User: A tryptophan flanked by arginines marks this site on bacterial dihydropteroate synthase, an enzyme of folate synthesis. What does it ask of a minibinder?

Target: MNLAPAPVRPNEPRRPGLLRLKGNLTIRLPAVMGVLNVTPDSFSDGGSYFHRDRAIAHGLELIRAGADIVDVGGESTRPGAREVPVDEELARVIPVIEALAERARTPVSIDTRKAAVARAALSAGARIVNDVSGLVFDPAMVETVAEADAAVVIMHMRGTPQTMMRLARYRDVVAQVRRWLKARAAWAEKAGIKRSRIIVDPGLGFAKTANHNLALLAALPQLCTLGYPVLIGASRKSFIRRIAGADPAAVSYASAAVSALAVAAGASIVRVHEPGAARAAIAMASAMAGRRRR

Starting binder: GRRLSDMSEGELKELAEEQEEGGTGTPEEIRAVYAALAEKDKEDIEILSEDYAQALRAGDLENAAFVLEDLREAQEELEEHQRRAR

Here is the predicted structure of the unmutated complex.
Amino acid sequence: MNLAPAPVRPNEPRRPGLLRLKGNLTIRLPAVMGVLNVTPDSFSDGGSYFHRDRAIAHGLELIRAGADIVDVGGESTRPGAREVPVDEELARVIPVIEALAERARTPVSIDTRKAAVARAALSAGARIVNDVSGLVFDPAMVETVAEADAAVVIMHMRGTPQTMMRLARYRDVVAQVRRWLKARAAWAEKAGIKRSRIIVDPGLGFAKTANHNLALLAALPQLCTLGYPVLIGASRKSFIRRIAGADPAAVSYASAAVSALAVAAGASIVRVHEPGAARAAIAMASAMAGRRRR
Amino acid sequence: GRRLSDMSEGELKELAEEQEEGGTGTPEEIRAVYAALAEKDKEDIEILSEDYAQALRAGDLENAAFVLEDLREAQEELEEHQRRAR
């Protein structure tokens, strides 16, 4: 009974229909963000040019498979990952972003914590900055995003990739993450980033245990009352392998299932490795949501 | 044998619940689990103290306030776990 005035639930999770980007570009929500990691291969079989061409080809394949956004990153943020110098990060991501922006209309996101990398990526055609530190790592990031009129993903984490798993301790992870995201998004607005450009992310696996990840997923409707689009990146994470088993097919099926459940709970963007599977999964979630509204 | 110091916070909390709620742990075994939890709290406090100092140096007072809150929570946990370890 969500149509009658009396049964409208206060704080009911609501996904906006569109994400608005600079230049009146829009993305229909829910959307699929395809993961494109541009990291050097320690096996020396072709040099950086060879890896660049494979990264571009993969980005184009993510688009053909149904990605609404391609998220390009040149620095791993997995537990224990070392920081990559700015010049090296730039060399990895900028040629890929330029090529994707030239060859496709799909918006490109830059996955970086460094303002200098974000600025160069935005100049190269990226439209979204995905900052896993929630604008904490580089004090210049908030201004960089605001000046470019870019969209930003503000993700919750504690510490750094080197320390974050030691800080995976919460009295109430759902309440604490929700409160942090609300405050950080409001802070970003005061610093000049338009509200329509802000996406929030609870940061599954960033300073969180498997139980924390499950609690956040189960509480997605609460996170979706923040008033910003919510992004969920659960694909292929270790907690999925633990629950569904390590077989690659099972991980793929479970990752798609989490995408569907997240969208059904109100998530706006799912960050995935397999866009085709995610699109099929969220199509089912969307069809079910349309029935419930009747 | 796995040592308590090798267990995660979550594993230690589950063990404490099993021993106390299930009545399966001796008082000495229960105190040892809480002593191990207190050591985890000390590690958290060290990391959070540095993060707080970094937030202040960056002028990010909003983040500094959240880190300080996390630090206070870890200090409260340390006090409670030390009390239970006695």
């Amino acid at each position: 009974m969500n149509l009658a005035p009396a049964p409208v639930r206060p704080n009911e999770p609501r996904r906006p229909g569109l994400l608005r980007l600079k230049g009146n570009l829009t993305i229909r929500l829910p959307a699929v963000m395809g993961v494109l990691n541009v990291t050097p291969d320690s096996f020396s079989d072709g040099g950086s040019y060879f890896h660049r061409d494979r990264a571009i080809a993969h980005g184009l394949e993510l688009i053909r498979a149904g990605a609404d956004i391609v998220d390009v990153g040149g620095e791993s943020t997995r537990p224990g990952a070392r920081e990559v110098p700015v010049d090296e990060e730039l060399a990895r991501v900028i040629p890929v972003i330029e090529a994707l922006a030239e060859r496709a209309r799909t918006p490109v996101s830059i996955d970086t914590r460094k303002a200098a990398v974000a600025r160069a990526a935005l100049s190269a055609g990226a439209r979204i900055v995905n900052d896993v530190s929630g604008l904490v790592f580089d004090p210049a990031m908030v201004e960089t995003v605001a000046e470019a009129d870019a969209a930003v993903v503000i993700m919750h984490m504690r510490g750094t990739p080197q320390t974050m798993m030691r800080l995976a301790r919460y009295r109430d992870v759902v309440a604490q993450v929700r409160r942090w995201l609300k405050a950080r998004a409001a802070w970003a607005e005061k610093a000049g980033i338009k509200r329509s450009r802000i996406i929030v992310d609870p940061g599954l696996g960033f300073a969180k245990t498997a139980n924390h990840n499950l609690a956040l997923l189960a509480a997605l409707p609460q996170l979706c009352t923040l008033g910003y689009p919510v992004l969920i990146g659960a694909s292929r994470k270790s907690f999925i392998r633990r629950i569904a088993g390590a077989d690659p097919a099972a991980v793929s099926y479970a990752s798609a299932a989490v995408s569907a459940l997240a969208v059904a709970a109100g998530a706006s963007i799912v960050r995935v490795h397999e866009p085709g599977a995610a699109r099929a999964a969220i199509a089912m979630a969307s069809a079910m949501a349309g029935r419930r509204r009747r | 044998g796995r040592r308590l110091s090798d267990m995660s916070e979550g594993e230690l909390k589950e063990l404490a619940e099993e021993q106390e709620e299930g009545g399966t742990g001796t008082p000495e075994e229960i105190r040892a689990v809480y002593a191990a939890l207190a050591e985890k709290d000390k590690e958290d406090i060290e990391i959070l103290s540095e993060d707080y100092a970094q937030a202040l140096r960056a002028g990010d007072l909003e983040n500094a306030a959240f880190v300080l809150e996390d630090l206070r929570e870890a200090q409260e946990e340390l006090e409670e776990h030390q009390r239970r370890a006695r």

Model: Every structure and binding outcome here is a computed prediction, with no experimental measurement behind it. The 86-residue binder meets the site mainly through its second and third helices. Each trial mutates the best design so far, the incumbent, and is compared with it.

User: What does Asp60→Thr do in the loop between those helices?

Model: It is predicted to impair binding severely. Asp60 forms a salt bridge with target Arg184, whereas the threonine variant cannot be placed reliably on the target. The lost charge may help anchor the binder, and Asp60 stays.

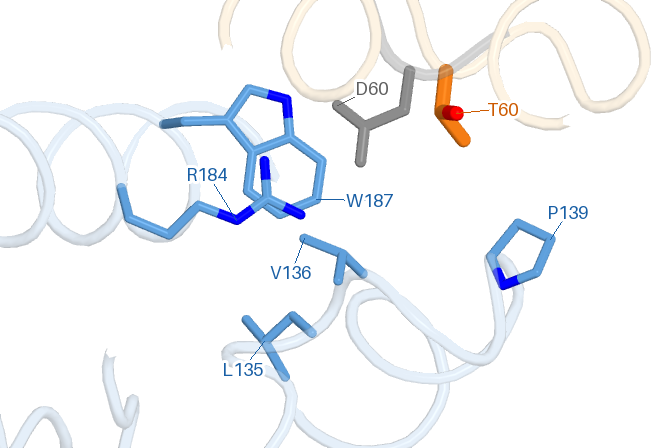
Asp60→Thr near target Arg184 and Trp187, with the old side chain gray, the new one orange and target residues blue. Dashes in these pictures mark polar contacts in a single prediction; only those that persist from model to model count as bonds in the text.

User: And Ala58→His, in helix 2?

Model: Predicted binding is greatly improved, and this becomes the incumbent. Both side chains rest against target Pro139, so no new partner explains the gain. The histidine ring may cover the proline more fully than a methyl group can.

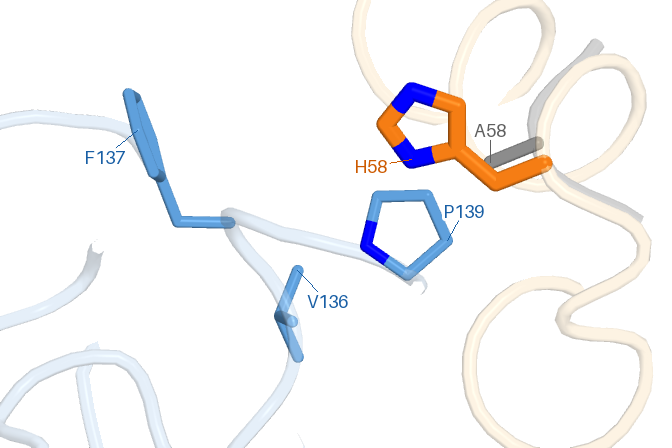
Ala58→His beside target Val136, Phe137 and Pro139.

User: How does Glu69→Ala fare in helix 3?

Model: It ranks about the same, so Glu69 remains. The salt bridge to target Arg179 disappears, while binder Glu77 gains one to target Arg169. Either the original bridge contributes little or the new one compensates.

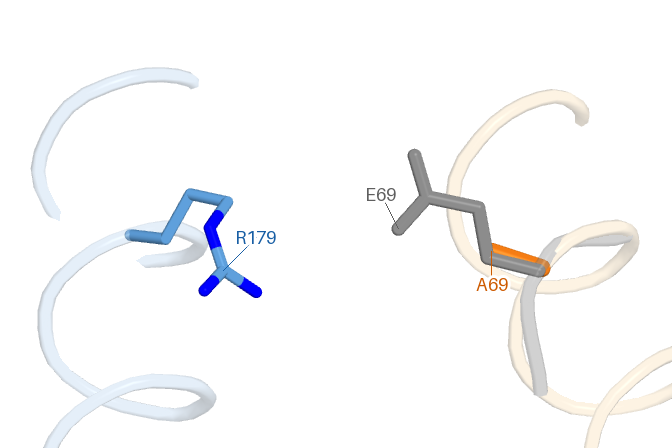
Glu69→Ala with target Arg179.

User: What about Ile47→Tyr, in helix 2?

Model: The modelled interaction gets much weaker, and Ile47 is retained. Both residues touch target Thr163, Arg166 and Leu167, so the contacts leave the loss unexplained. Perhaps the large aromatic ring fits this patch poorly.

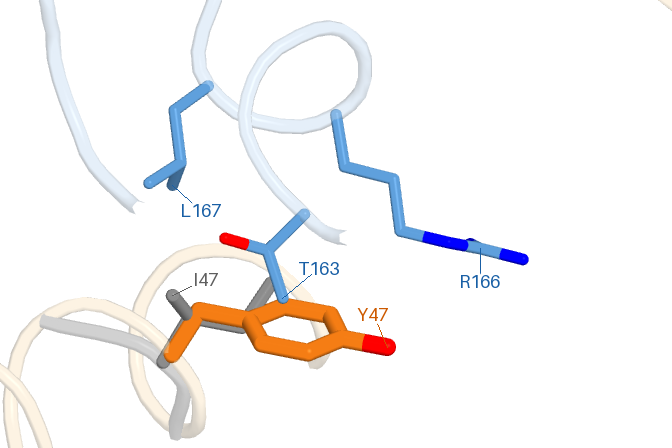
Ile47→Tyr with target Thr163, Arg166 and Leu167.

User: What happens with Glu9→Phe, in helix 1?

Model: It is predicted to improve binding, so Phe9 joins His58 in the incumbent. Glutamate both lies against target Arg169 and pairs with its charge; phenylalanine keeps only the packing. With binder Asp41 and Asp44 also near that arginine, a nonpolar surface may be more useful than another acid.

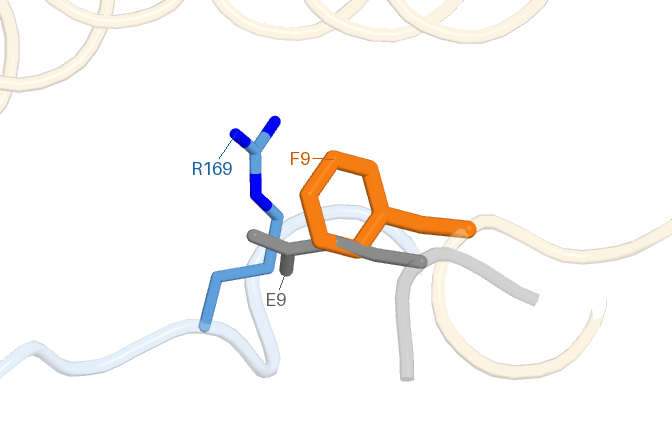
Glu9→Phe beside target Arg169.

User: And Asp70→Tyr, in helix 3?

Model: Predicted binding is essentially unchanged, and Asp70 stays. A salt bridge to target Arg158 gives way to packing against the same residue, possibly an even trade.

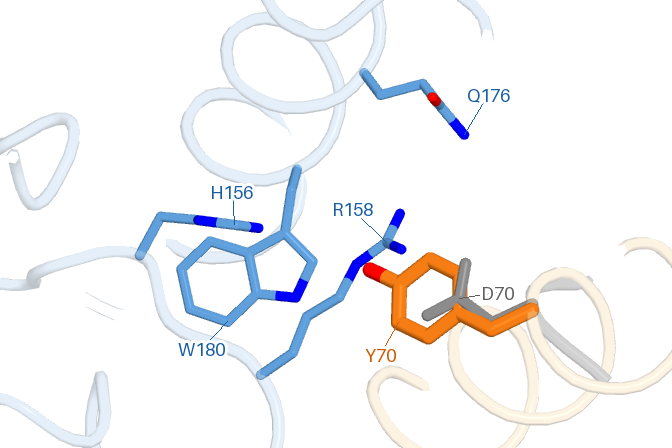
Asp70→Tyr with target Arg158, Gln176 and Trp180.

User: What does Asn63→His do in that helix?

Model: It ranks level with the incumbent and is not kept. Histidine preserves the contact with target Val136 and adds packing and a hydrogen bond to target Trp180. The cost of stripping water from these polar groups may cancel the benefit.

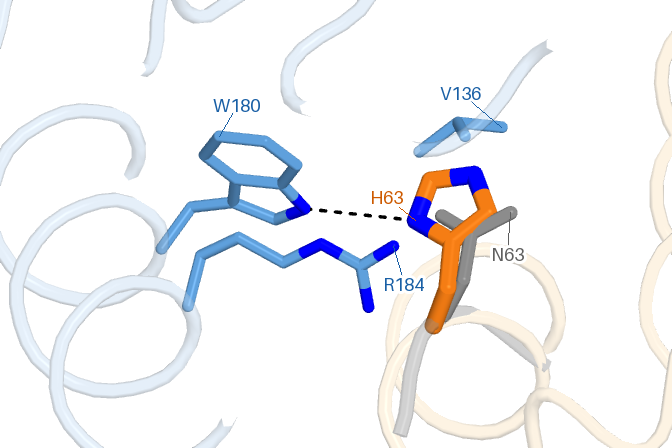
Asn63→His with target Val136, Trp180 and Arg184.

User: How about Ile47→Val?

Model: The predicted effect is neutral, so isoleucine remains. Valine still reaches target Thr163 and Leu167 but loses Arg166. Taken with the tyrosine trial, this suggests that a compact, branched hydrophobic side chain matters more than reaching the arginine.

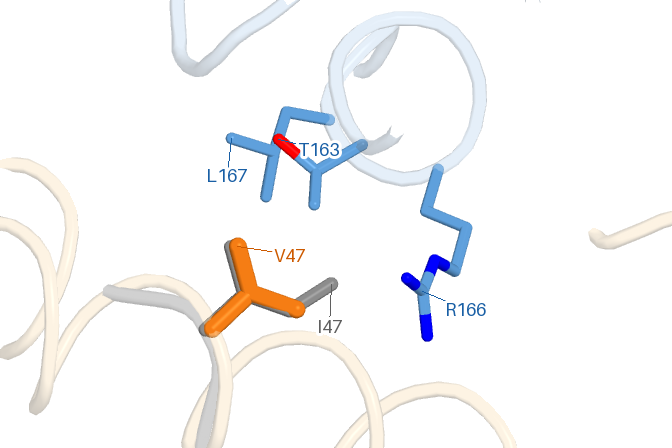
Ile47→Val with target Thr163, Arg166 and Leu167.

User: And Glu69→Asp?

Model: Predicted binding holds steady, and the incumbent stands. The shorter acid loses the bridge to target Arg179 and finds no lasting partner. Since alanine fares similarly, that bridge looks dispensable.

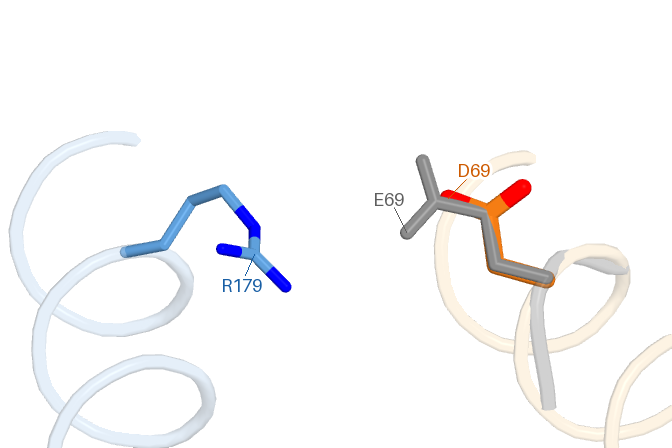
Glu69→Asp with target Arg179.

User: What comes of Phe9→Val?

Model: It ranks about the same, leaving Phe9 in place. Valine lies against target Arg169 as phenylalanine does, so an aromatic ring seems unnecessary here.

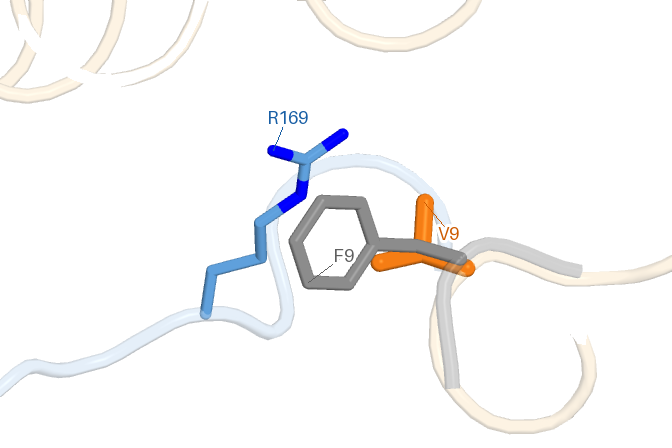
Phe9→Val beside target Arg169.

User: What about Phe66→Lys, in helix 3?

Model: Predicted binding is sharply reduced, and Phe66 stays. Phenylalanine nestles against target Arg179, Trp180 and Ala183, while lysine touches only Arg179. The binder also shifts: its Phe9 and Asp41 move from target Arg169 to Arg171, its Asp44 leaves target Leu167, and its Lys40 approaches the like charge of target Arg169. Replacing a hydrophobic ring with a positive charge among arginines probably unseats the interface.

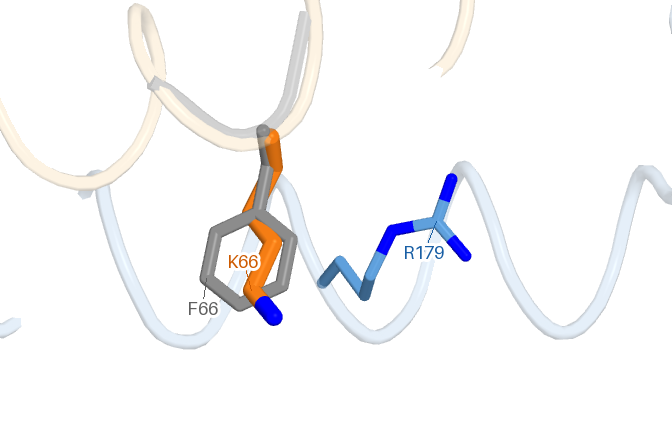
Phe66→Lys with target Arg179, the old binder superimposed on the new pose.

User: And Asp60→Ser?

Model: The predicted effect is strongly negative, so Asp60 is kept. Serine cannot replace the salt bridge to target Arg184, and no dependable arrangement of the complex emerges. Since it lacks threonine's branching yet fares similarly, the missing carboxylate is the likelier cause in both trials.

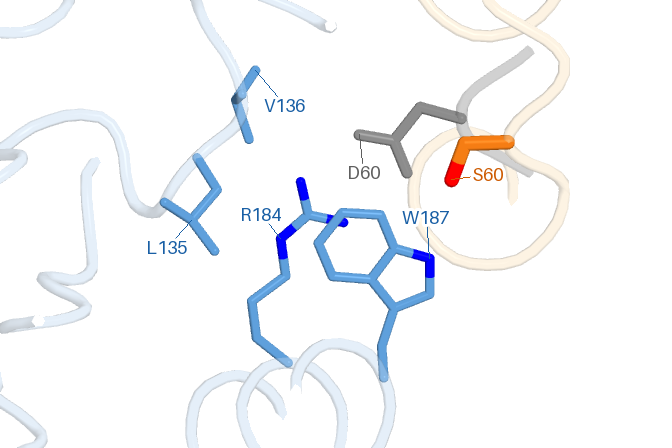
Asp60→Ser near target Arg184 and Trp187, the variant superimposed on the earlier design's pose.

User: What does Asp44→Ala do in helix 2?

Model: The modelled interaction gets stronger, and Ala44 enters the incumbent. Aspartate touches target Leu167 and Arg169 and forms a salt bridge with the latter; alanine simply rests against Arg169. The lost contacts do not explain a gain. Alanine may stabilize the helix, or avoid the cost of partly burying a charge.

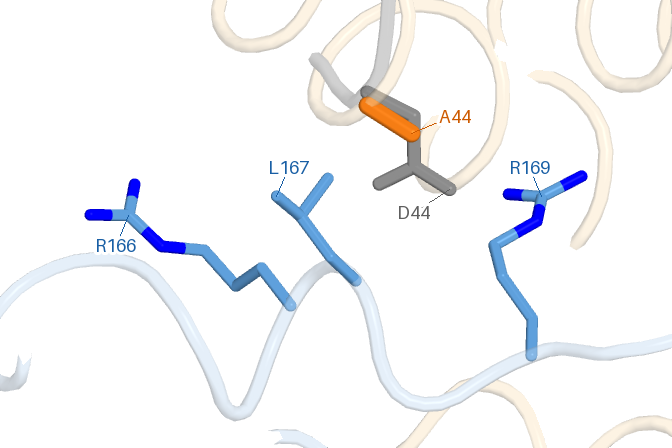
Asp44→Ala with target Arg166, Leu167 and Arg169.

User: How does Phe9→Trp compare?

Model: Predicted binding is about the same, and Phe9 remains. The larger ring keeps the contact with target Arg169. Valine, phenylalanine and tryptophan all serve, suggesting that nonpolar character counts for more than size.

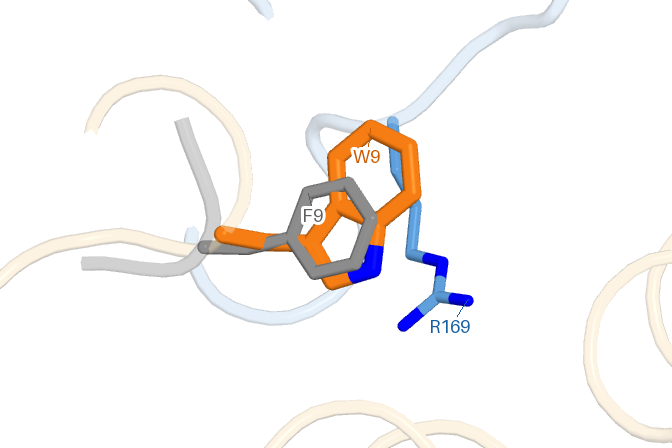
Phe9→Trp beside target Arg169.

User: And Glu62→Gln, in helix 3?

Model: It ranks alongside the incumbent, which keeps Glu62. Packing against target Ala183, Arg184 and Trp187 persists, and the salt bridge to Arg184 becomes a hydrogen bond. Charge appears optional at this position.

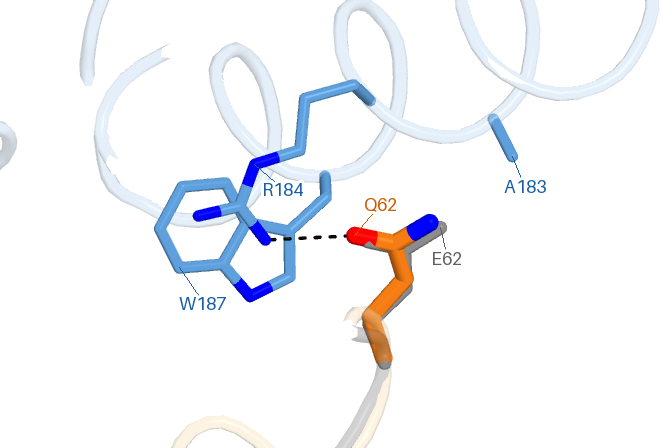
Glu62→Gln with target Ala183, Arg184 and Trp187.

User: What about Glu62→Ser?

Model: The predicted effect is again neutral, and serine is not adopted. It touches only target Trp187, giving up Ala183 and Arg184. Binder Asp60 therefore seems to be that arginine's more important partner.

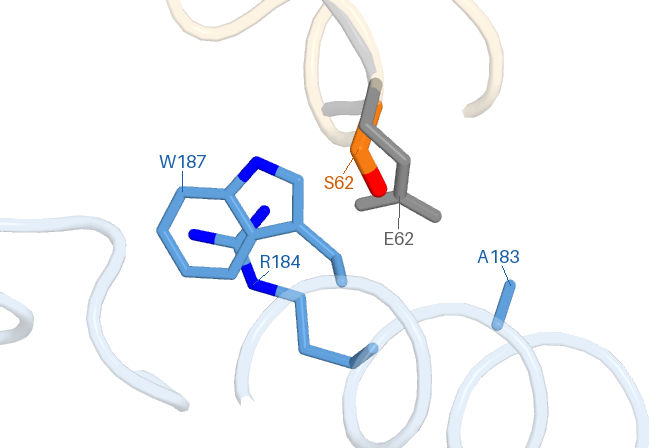
Glu62→Ser with target Ala183, Arg184 and Trp187.

User: What does Asn63→His do now that the binder carries Ala44?

Model: Predicted binding is still effectively unchanged, so Asn63 stays. Histidine again keeps target Val136 and adds packing and a hydrogen bond to target Trp180. Extra contacts alone need not raise a design's rank.

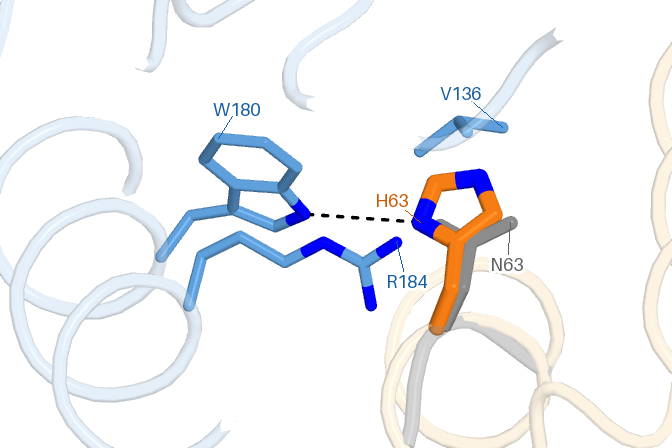
Asn63→His beside target Val136, Trp180 and Arg184.

User: Which design ranks best overall?

Model: The incumbent carrying Ala58→His, Glu9→Phe and Asp44→Ala ranks far better than the start, and its interface is predicted with confidence.

Its sequence: GRRLSDMSFGELKELAEEQEEGGTGTPEEIRAVYAALAEKDKEAIEILSEDYAQALRHGDLENAAFVLEDLREAQEELEEHQRRAR

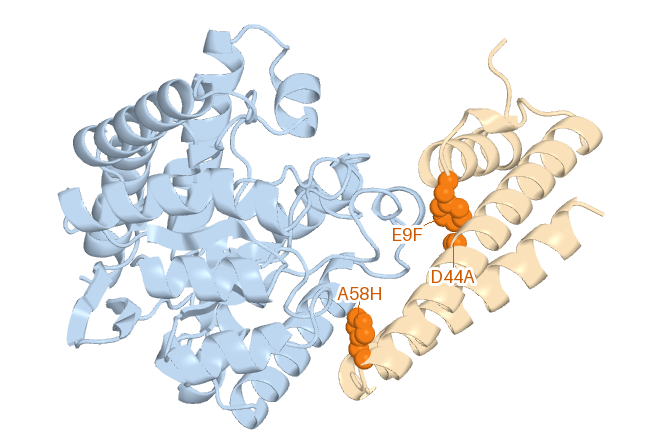
The whole final complex, target pale blue and binder pale orange, with the changed side chains Phe9, Ala44 and His58 as orange spheres.

User: So what does this target want from a binder?

Model: The predictions favor aspartate at binder position 60, facing target Arg184, and phenylalanine at 66, against target Trp180 and its neighbors. They favor histidine over alanine at 58, on target Pro139, and a compact hydrophobic residue at 47, against target Thr163 and Leu167. Around target Arg169, they prefer a nonpolar side chain at binder position 9 and alanine at 44 to the acids.

They disfavor small neutral replacements at binder position 60, lysine at 66 and tyrosine at 47, while positions 62, 63, 69 and 70 tolerate the single mutations tried. Even on this arginine-rich surface, the predictions favor judging each salt bridge separately: keep the one from Asp60, and give the nonpolar surfaces side chains that fit.